# How a Nanobody Meets YabP: A Study in Substitutions

What makes one nanobody suit a protein surface better than another? Our target is the sporulation protein YabP from Eubacteriales, possibly a single domain of it.

Target sequence: MDDIKAAKTKPHSINLEGREKLYITGITDVDSFNDTTVIVGTQMGELVIKGEELSISNLDVENGDVMIKGLIHSMVYESKAVNKSEKGFFKSLFK

Our first reference is a nanobody of 118 residues.

Starting binder sequence: QVQLVESGGGLVQAGGSLRLSCAASGSTSSISLMGWYRQAPGKQRDFLAVILGNSQTNYADSVKGRFTISRDNAKNTAYLQMNSLKVEDTAVYYCAALKRGEDRSSYWGQGTQVTVSS

Here is the predicted structure of the unmutated complex.
């Protein structure tokens, strides 16, 4: 039991197929889920997904993967997301 | 540390019903969700249902309308009500829980056998 602390979550990625199948890796939690809004915690911040007739078709709690079905309208990371090594991007914003 | 114990499995005739229970003990306050899974011989473990801390639920298509997940927060217990059972529902059923946070941890029960006879 002392070694039940999970290994680090695998890298976060998203794959959207046909705007109707959304596969997400590197999740740390599922914060909220209904048929129009899914909010998941990821290593890279909270991800808010909007759509219609959204449902979870698979949830792998061990590996931190989720597959969501439904018509996807948007996927938005909250502004508190970790910004890893994007120096060029920030420079372009401040010109 | 979280321990999960399933109960309620057994032998049932097709068309019948069973209610599975998953009692959580230990450091349960950090559990963000509980779910049910099953594994038939020679198959991969399949997702069935999930219930979040705010009581929102979701189901795999294969069991939607026949299975209902619920929870009793006072008892730290999740339930799976299984109705209209079919022979293809025969499997070992597992309860799982996810602990929230960056050091995400999953916990699994030992499983309970459900056998549906025709």
């Amino acid at each position: 039991m002392d070694d039940i602390k999970a290994a680090k979550t695998k890298p976060h990625s998203i794959n959207l197929e046909g705007r109707e199948k959304l596969y997400i890796t590197g999740i740390t939690d599922v914060d909220s889920f209904n048929d129009t809004t899914v909010i998941v915690g990821t290593q890279m911040g909270e991800l808010v997904i909007k759509g219609e007739e959204l449902s979870i078709s698979n949830l792998d709690v061990e590996n931190g993967d989720v597959m969501i079905k439904g018509l996807i309208h948007s996927m938005v990371y909250e502004s508190k997301a970790v910004n890893k090594s994007e120096k060029g991007f920030f420079k372009s914003l401040f010109k | 540390q979280v321990q999960l114990v399933e109960s309620g499995g057994g032998l049932v005739q097709a068309g019948g019903s069973l209610r599975l229970s998953c009692a959580a003990s230990g450091s349960t306050s950090s559990i963000s969700l509980m779910g049910w899974y099953r594994q038939a011989p020679g198959k991969q473990r399949d997702f069935l249902a999930v219930i979040l801390g705010n009581s929102q639920t979701n189901y795999a298509d294969s069991v939607k309308g026949r299975f209902t997940i619920s929870r009793d927060n006072a008892k730290n217990t999740a339930y799976l009500q299984m109705n209209s059972l079919k022979v293809e529902d025969t499997a070992v059923y597992y309860c799982a829980a996810l602990k929230r946070g960056e050091d995400r941890s999953s916990y699994w029960g030992q499983g309970t056998q459900v056998t549906v006879s025709s």

Residues are numbered sequentially along each chain, so binder numbers do not follow an antibody scheme. All substitutions are in the binder.

How does the starting design sit? Its first two loops, CDR1 and CDR2, lie over two stretches of target strand, Thr28 to Asn34 and Ser55 to Leu59. Binder Leu33, Val50 and Leu52 supply nonpolar contacts there, while Gln56 and Asn58 add hydrogen bonds. CDR3 reaches the target's Ile27, Val61 and Glu62, largely through Arg104. At the edge, binder Asp61 forms a salt bridge with target Lys69.

The structures and the changes in binding are all computed by a prediction model; none is a laboratory measurement. Whether any of these designs really binds is unknown.

## 1. Positions 57, 58 and 103

The trial combines p.Thr57Ser and p.Asn58Ser in CDR2 with p.Asp103Leu in CDR3. Thr57 has no steady contact. Asn58 lies against the target's Phe33, Ser55 and Ile56, and its side chain hydrogen-bonds to the backbone of Ile56. Asp103 only grazes Ala6. What happens when all three change?

Result: the trio is predicted to improve binding, and becomes the reference. Ser58 keeps the hydrogen bond and its contacts with Phe33 and Ile56, while Leu103 now covers Ile27, Thr28 and Gly64. A nonpolar side chain probably suits that patch better than a charged one, though the trial cannot separate the three effects.

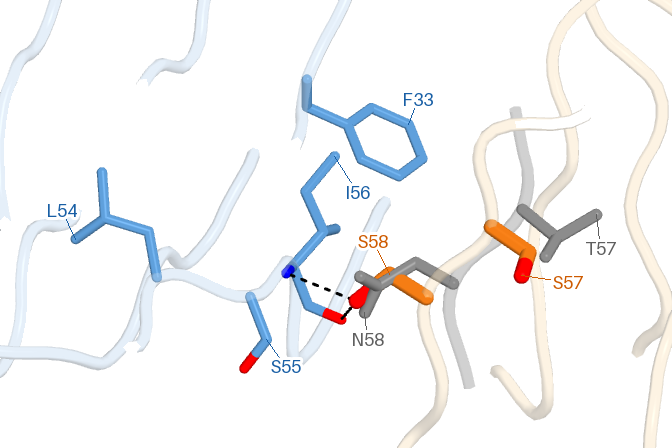
p.Asn58Ser and p.Thr57Ser near target residues Phe33, Leu54, Ser55 and Ile56, with old side chains gray, new ones orange and the target blue. Here and below, any dashes link polar atoms that lie close in one sampled model; the discussion ignores those that don't recur across predictions.

## 2. Positions 58, 100 and 103

Now p.Ser58Asn joins p.Arg100Glu and p.Leu103Ala. Ser58 holds Phe33 and Ile56, Arg100 passes close to target Asp29, and Leu103 covers Ile27, Thr28 and Gly64. Can the interface absorb this?

Result: predicted affinity decreases sharply, and the reference stands. Asn58 regains Ser55, but Ala103 has no steady contact and the whole binder shifts. Glu100 brings a negative charge near Asp29, so repulsion is a likely contributor, alongside the lost leucine.

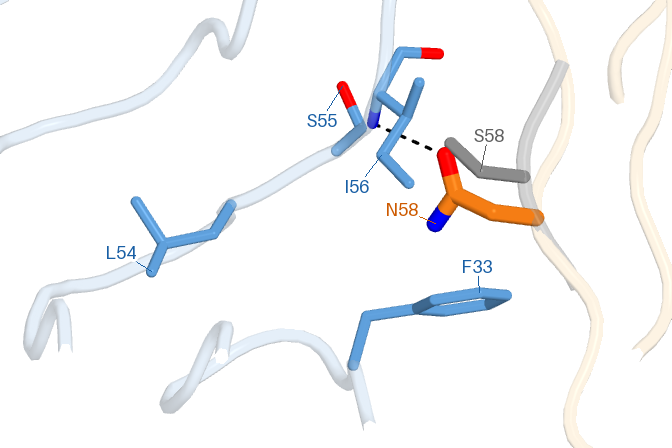
p.Ser58Asn beside target residues Phe33, Leu54, Ser55 and Ile56.

## 3. Position 59

Consider p.Tyr59Phe alone. Tyr59, in CDR2, lightly touches the target's Ile56 and Ser57. Does its hydroxyl matter?

Result: the predicted effect is neutral, so the reference is kept. Phe59 makes the same light contacts. Elsewhere, Arg100 gains salt bridges with Asp29 and Asp31, while Arg45 loses one with Glu62. The hydroxyl is probably dispensable here.

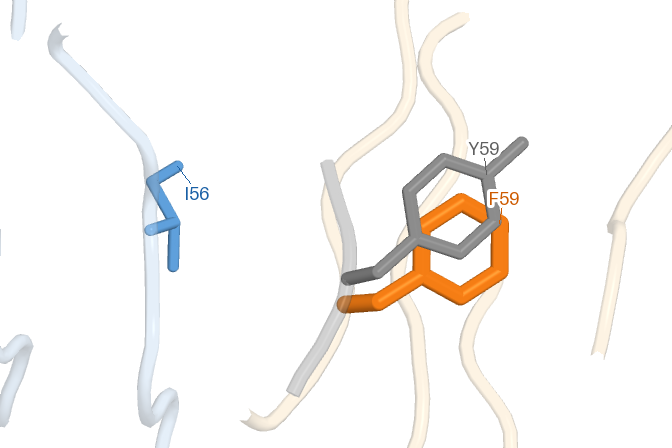
p.Tyr59Phe beside target residue Ile56.

## 4. Position 58

Next comes p.Ser58Ala alone. Ser58 touches Phe33 and Ile56, and its side chain hydrogen-bonds to the backbone of Ile56. How much is that bond worth?

Result: binding is predicted to stay about level, and Ser58 remains in the reference. Ala58 keeps both contacts but not the hydrogen bond. A small side chain seems to be enough at this spot.

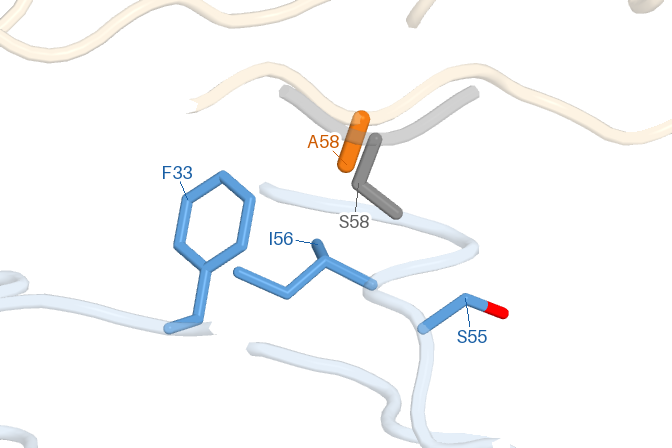
p.Ser58Ala beside target residues Phe33, Ser55 and Ile56.

## 5. Position 104

The substitution is p.Arg104Gly, in CDR3. In the reference, Arg104 has only slight contact with the target's Lys8, Val61 and Glu62. Does removing so large a side chain matter?

Result: the model expects no real change, and Arg104 stays. Gly104 forms a backbone-to-backbone hydrogen bond with Val61, while Ser32 loses its bond to Asp29 and Arg45 its salt bridge with Glu62. The long, charged side chain was probably contributing little.

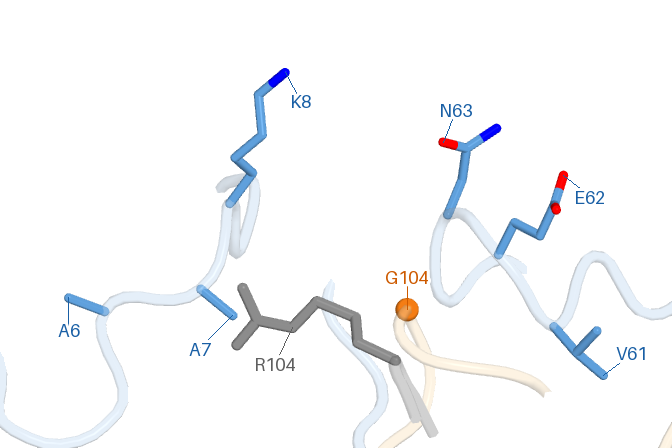
p.Arg104Gly near target residues Ala6, Ala7, Lys8, Val61, Glu62 and Asn63.

## 6. Position 106

Here p.Ser106Ala stands alone. Ser106, in CDR3, rests on target Val61. Is its hydroxyl needed?

Result: predicted affinity holds steady, and the reference is unchanged. Ala106 still rests on Val61, although Arg45 loses its salt bridge with Glu62. Against a nonpolar valine, the hydroxyl appears to add little.

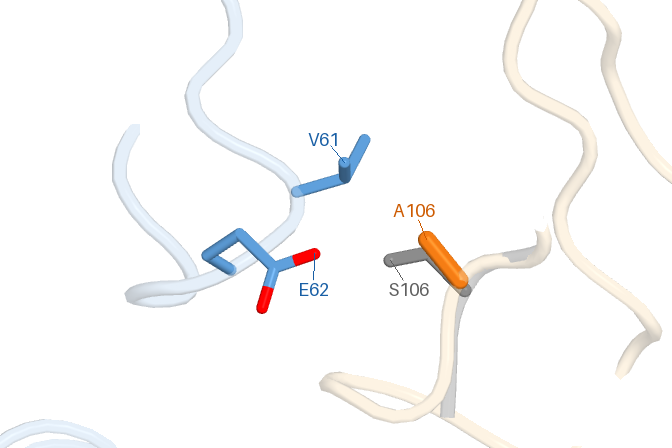
p.Ser106Ala beside target residues Val61 and Glu62.

## 7. Positions 32, 59 and 101

This trial joins p.Ser32Arg, p.Tyr59Arg and p.Gly101Tyr. Ser32, in CDR1, hydrogen-bonds to target Asp29; Tyr59 brushes Ile56 and Ser57; the backbone of Gly101 hydrogen-bonds to Asp29. Could extra positive charge exploit the acidic strand?

Result: the combination is far less likely to bind, by the model, and is dropped. Arg32 does form salt bridges with Asp29 and Asp31, yet Tyr101 loses the backbone bond and merely grazes Thr28 and Asp29. The bulk of tyrosine in place of glycine may be costly, but the trial does not isolate it.

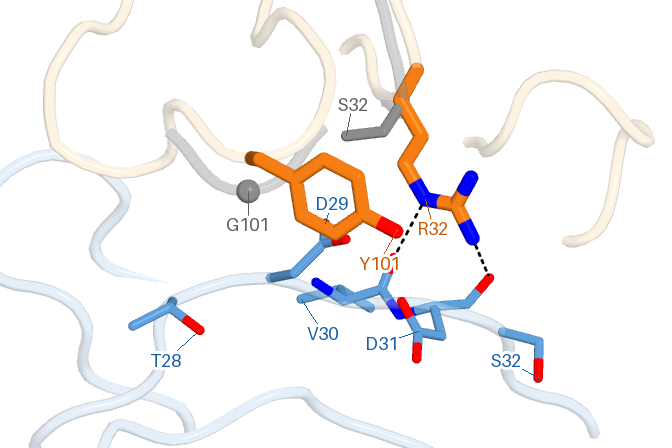
p.Ser32Arg and p.Gly101Tyr near target residues Thr28, Asp29, Val30, Asp31 and Ser32.

## 8. Positions 33, 57 and 103

We take p.Leu33Phe, p.Ser57Thr and p.Leu103Gly together. Leu33, in CDR1, lies on the target's Val30 and Leu59; Ser57 brushes Phe33; Leu103 covers Ile27, Thr28 and Gly64. Will a larger residue at 33 offset a smaller one at 103?

Result: the trio is predicted to impair binding severely, so the reference remains. Phe33 keeps its contacts and adds Val61, but Gly103 only grazes Ala7, and the binder moves. Losing the nonpolar side chain at 103 is a plausible cause, though not a proven one.

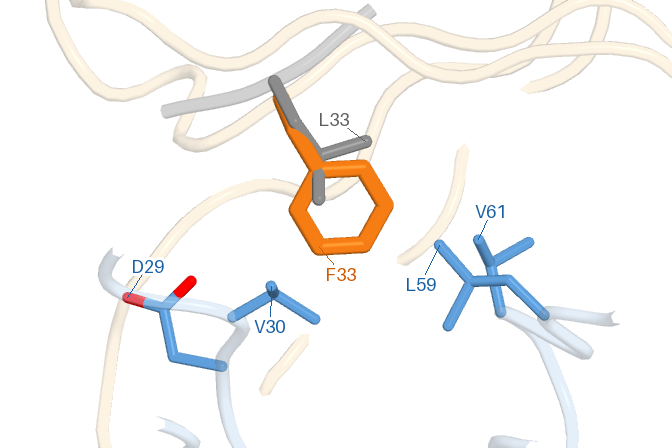
p.Leu33Phe near target residues Asp29, Val30, Leu59 and Val61.

## 9. Positions 32, 56 and 102

The substitutions are p.Ser32His, p.Gln56Asn and p.Glu102Gly. Ser32 hydrogen-bonds to Asp29, Gln56 lies on target Phe33, and Glu102 lightly touches Thr28. What does this exchange of polar groups do?

Result: the predicted effect is positive, and all three are carried forward. The side chain of His32 hydrogen-bonds to the backbone of Val30 and Asp31; that of Asn56 does the same with Phe33. Leu103 also gains a backbone-to-backbone bond with Thr28. Some contacts with Leu59 disappear, however, and nothing here shows which substitution helps.

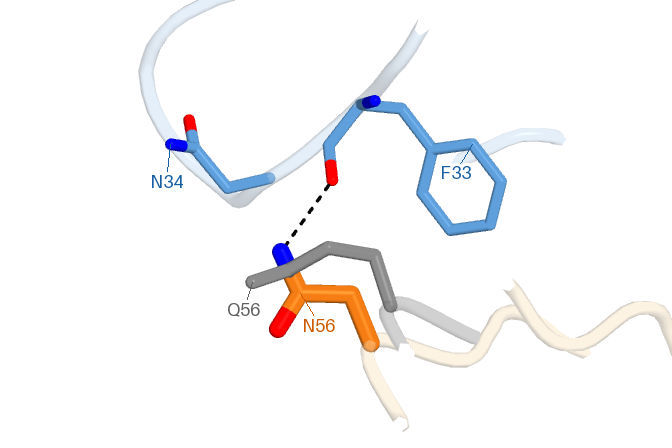
p.Gln56Asn beside target residues Phe33 and Asn34.

## 10. Positions 52, 98 and 101

Now p.Leu52Asp, p.Leu98Thr and p.Gly101Asp arrive together. Leu52 rests on the target's Ser32 and Phe33, Leu98 on Val61, and the backbone of Gly101 hydrogen-bonds to Asp29. Can the site accept two new acids?

Result: no clear shift in affinity is predicted, and the reference stays put. Asp52 still touches Phe33 and Thr98 still touches Val61, but Asp101 has no steady contact. Val50 gains Ile56, and Trp108 gains Glu62. Gains and losses may simply offset each other.

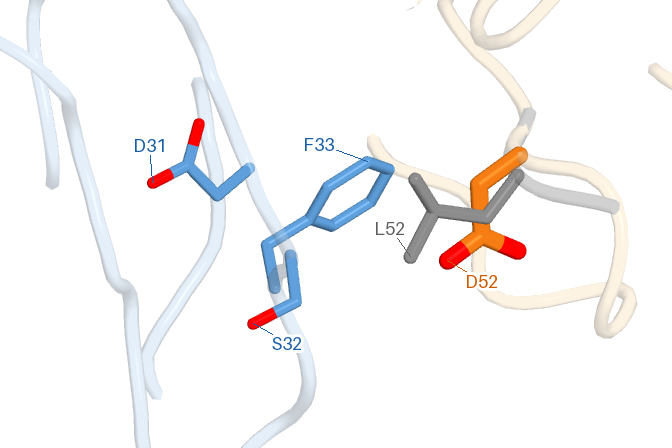
p.Leu52Asp near target residues Asp31, Ser32 and Phe33.

## 11. Positions 58, 101 and 106

Consider p.Ser58Gly, p.Gly101Glu and p.Ser106Thr. Ser58 touches Ile56 and hydrogen-bonds to its backbone, the backbone of Gly101 bonds to Asp29, and Ser106 brushes Val61. Which way does the balance tip?

Result: neither way, as the model sees it, so none is adopted. Gly58 is left with faint contacts and Glu101 with no steady one. Thr106 rests on Val61, and the backbone of Tyr59 now bonds to that of Ile56. This new bond may compensate for the one lost at 58.

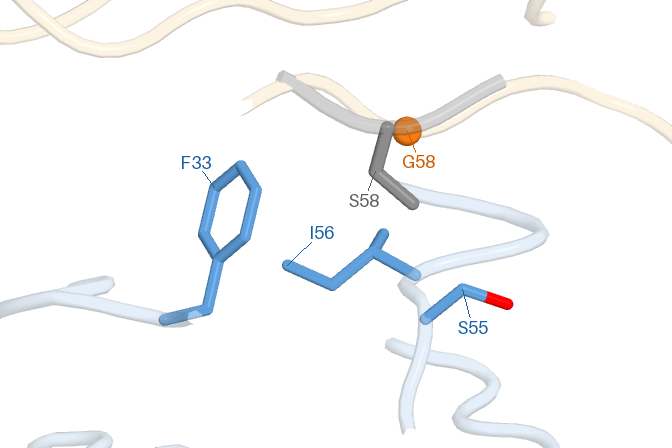
p.Ser58Gly near target residues Phe33, Ser55 and Ile56.

## 12. Position 98

A single substitution, p.Leu98Ser, sits at the start of CDR3. Leu98 rests on target Val61, a nonpolar pairing. What follows if it goes?

Result: the substitution is expected to enhance affinity, and Ser98 enters the reference. Ser98 itself has no steady target contact. Instead, Leu33 and Val50 regain Leu59, and the backbone of Gly102 bonds to that of Thr28. A smaller side chain may let its neighbors settle closer.

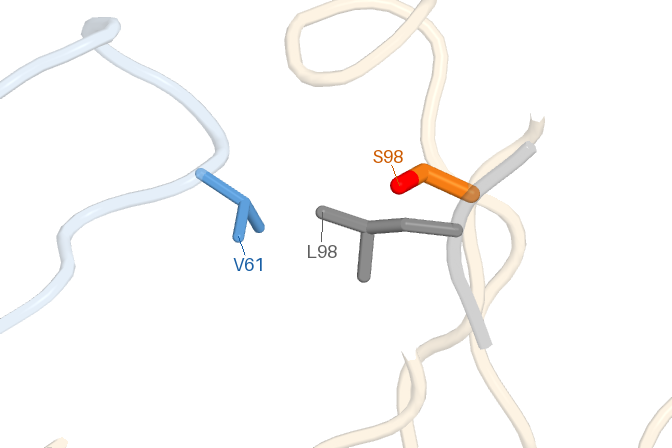
p.Leu98Ser beside target residue Val61.

## 13. Position 101

We return to p.Gly101Glu, this time alone. The backbone of Gly101 hydrogen-bonds to target Asp29. Does a nearby acid disturb it?

Result: predicted binding barely moves, and Gly101 is retained. Glu101 keeps the backbone bond and adds a hydrogen bond to Thr28, but its negative charge lies near that of Asp29. The new bond and the repulsion plausibly cancel.

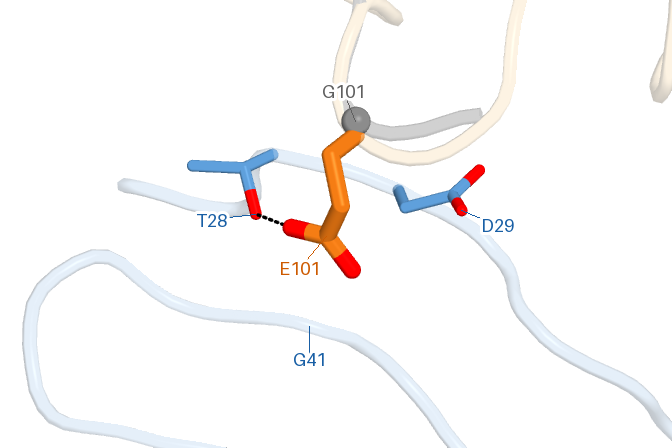
p.Gly101Glu near target residues Thr28, Asp29 and Gly41.

## 14. Positions 32, 103 and 106

Here p.His32Ser, p.Leu103Asp and p.Ser106Thr combine. His32 touches Asp31 and hydrogen-bonds to the backbone of Val30 and Asp31. Leu103 covers Ile27, Thr28, Leu59 and Val61, with a backbone bond to Thr28. Ser106 rests on Val61. How firmly is the binder anchored?

Result: predicted affinity decreases by a wide margin; the reference is untouched. Ser32 and Asp103 have no steady contacts, only Thr106 holds Val61, and the binder shifts. A charged aspartate is probably a poor replacement for leucine on this nonpolar patch.

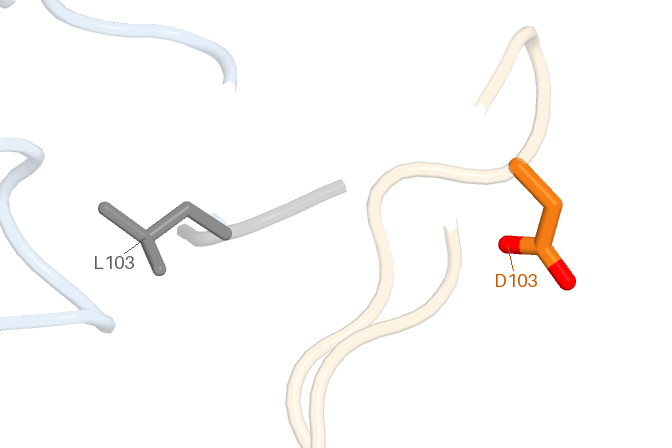
p.Leu103Asp with the old binder laid onto the new pose, where no target residue is close enough to be drawn.

## 15. Positions 32, 59 and 103

The next set is p.His32Tyr, p.Tyr59Leu and p.Leu103Val. His32 holds the Val30 and Asp31 backbone, Tyr59 brushes Ile56 and Ser57, and Leu103 covers its four-residue patch. Are these gentler exchanges tolerated?

Result: they are predicted to impair binding greatly, and are rejected. Tyr32 keeps Asp31 but loses the bond to Val30. Val103 still touches Ile27, Thr28 and Val61, gains Asp29 and loses Leu59. The binder shifts, yet these modest contact changes do not explain so large a drop.

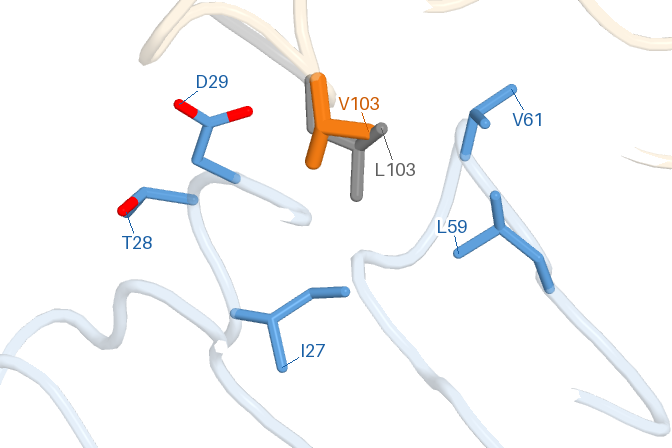
p.Leu103Val near target residues Ile27, Thr28, Asp29, Leu59 and Val61.

## 16. Positions 32, 103 and 105

Now p.His32Lys, p.Leu103Ile and p.Ser105Asn are tried. His32 and Leu103 have the contacts just described; Ser105 has no steady one. Will a positive charge at 32 pay off this time?

Result: the predicted effect is negative, and the reference holds. Lys32 forms salt bridges with Asp29 and Asp31, and Ile103 retains the whole patch while adding Asp29. Asn105 touches nothing steadily, and Leu33 loses Leu59. The contacts leave the decline largely unexplained.

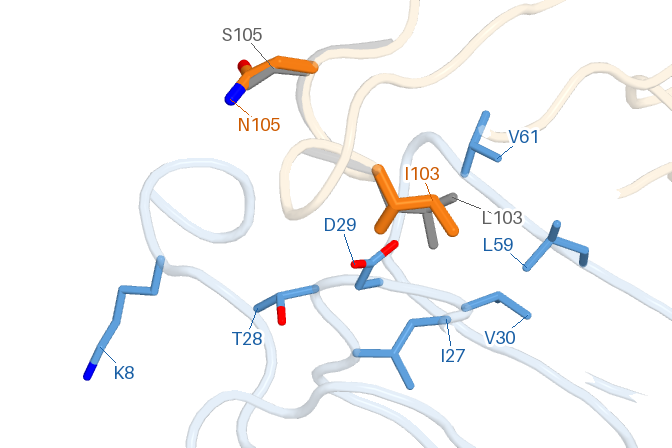
p.Leu103Ile and p.Ser105Asn near target residues Lys8, Ile27, Thr28, Asp29, Val30, Leu59 and Val61.

## 17. Positions 30, 56 and 106

This trial brings p.Ser30Gly, p.Asn56Ser and p.Ser106Ala. Ser30 has no steady contact, Asn56 touches Phe33 and hydrogen-bonds to its backbone, and Ser106 rests on Val61. Is less side chain enough?

Result: the set is about as likely to bind as before, by the model, and is not adopted. Ser56 preserves the bond and the contact with Phe33, and Ala106 stays on Val61. A short polar side chain seems to suffice at 56.

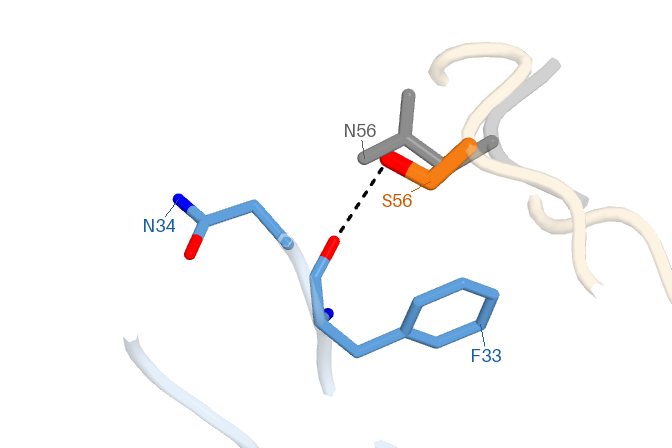
p.Asn56Ser beside target residues Phe33 and Asn34.

## 18. Positions 52, 58 and 59

Take p.Leu52Phe, p.Ser58Asn and p.Tyr59His. Leu52 lies on the target's Ser32 and Phe33, Ser58 holds Phe33 and Ile56, and Tyr59 brushes Ile56 and Ser57. Does a larger CDR2 surface help?

Result: the trio is expected to reduce affinity strongly, so the reference survives. Phe52 reaches Val30 and Phe33, and Asn58 adds Ser55. But Leu33 loses Val30 and Leu59, and Val50 loses Phe33. The added bulk may displace these nonpolar neighbors.

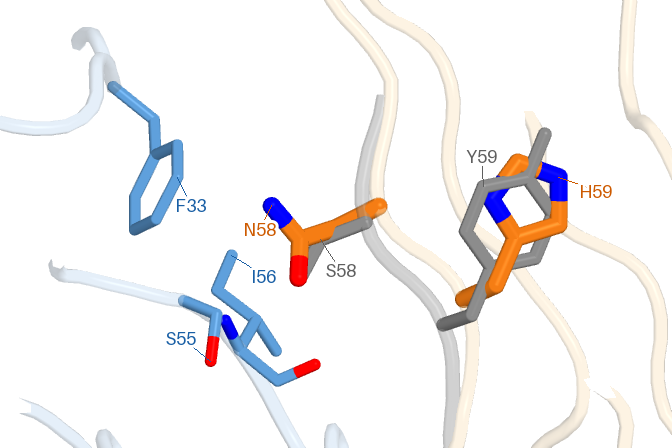
p.Ser58Asn and p.Tyr59His near target residues Phe33, Ser55 and Ile56.

## 19. Positions 56, 58 and 100

Consider p.Asn56Lys, p.Ser58Asp and p.Arg100Gly. Asn56 holds Phe33, Ser58 holds Phe33 and Ile56, and the side chain of Arg100 hydrogen-bonds to the backbone of Asp31. What if both charge and size change here?

Result: the combination is far less likely to bind, by the model, and the reference stays. The prediction settles on no reliable arrangement, so new contacts cannot be read. Placing charges at 56 and 58, where small uncharged residues had served, is one plausible problem.

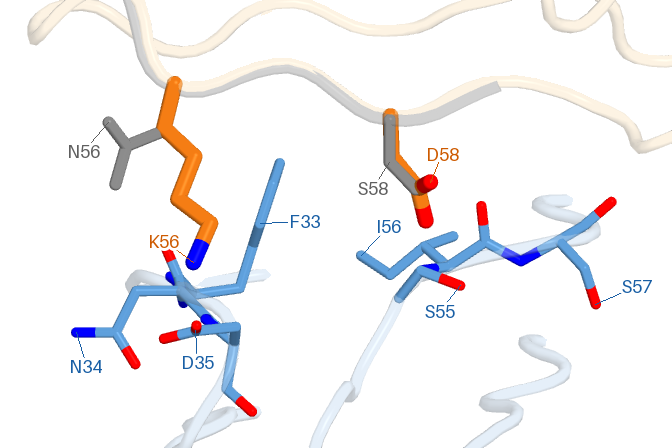
p.Ser58Asp and p.Asn56Lys, laid onto the earlier design's pose, near target residues Phe33, Asn34, Asp35, Ser55, Ile56 and Ser57.

## What this target wants from a binder

The best design overall is the reference that emerged from trial 12. It carries His32, Asn56, Ser57, Ser58, Ser98, Gly102 and Leu103, and is predicted to bind far better than the starting design, with a confidently modelled interface.

Final binder sequence: QVQLVESGGGLVQAGGSLRLSCAASGSTSSIHLMGWYRQAPGKQRDFLAVILGNSNSSYADSVKGRFTISRDNAKNTAYLQMNSLKVEDTAVYYCAASKRGGLRSSYWGQGTQVTVSS

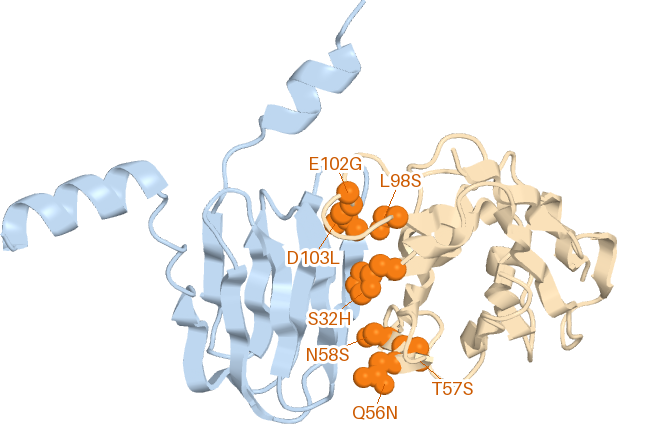
The whole final complex, with the target pale blue, the binder pale orange, and side chains that differ from the start as orange spheres.

The predictions favor a nonpolar core: binder Leu33, Val50 and Leu103 against the target's Val30, Leu59, Ile27 and Val61. Position 103 has the most consistent pattern. Leucine arrives in an improvement, and every trial replacing it, whether with Ala, Gly, Asp, Val or Ile, fares worse. Each included other substitutions, so the preference is strong but not isolated.

Around that core, small residues do well. Position 58 accepts Ser or Ala, and apparently Gly; Asn and Asp appear there in sharp declines, always in company. Position 56 seems to want a short polar side chain that can hold the backbone of Phe33. At 98, serine is favored over leucine by a trial of its own, a reminder that losing a contact can still help.

At 32, histidine is favored. Arg and Lys form salt bridges with Asp29 and Asp31 yet appear only in losing combinations, so added charge pairs are no guarantee. Arg100 is best kept, since both trials that remove it decline steeply, though again among other changes. Position 101 tolerates Glu, while Tyr there is suspect.

Some positions are forgiving: Phe at 59, Gly at 104 and Ala at 106 each leave the prediction about level. The salt bridge from binder Asp61 to target Lys69 is never tested, so its worth remains open. What the predictions advise against is bulk in CDR2, a shortened or charged residue at 103, and negative charge at 100, close to the target's acidic strand.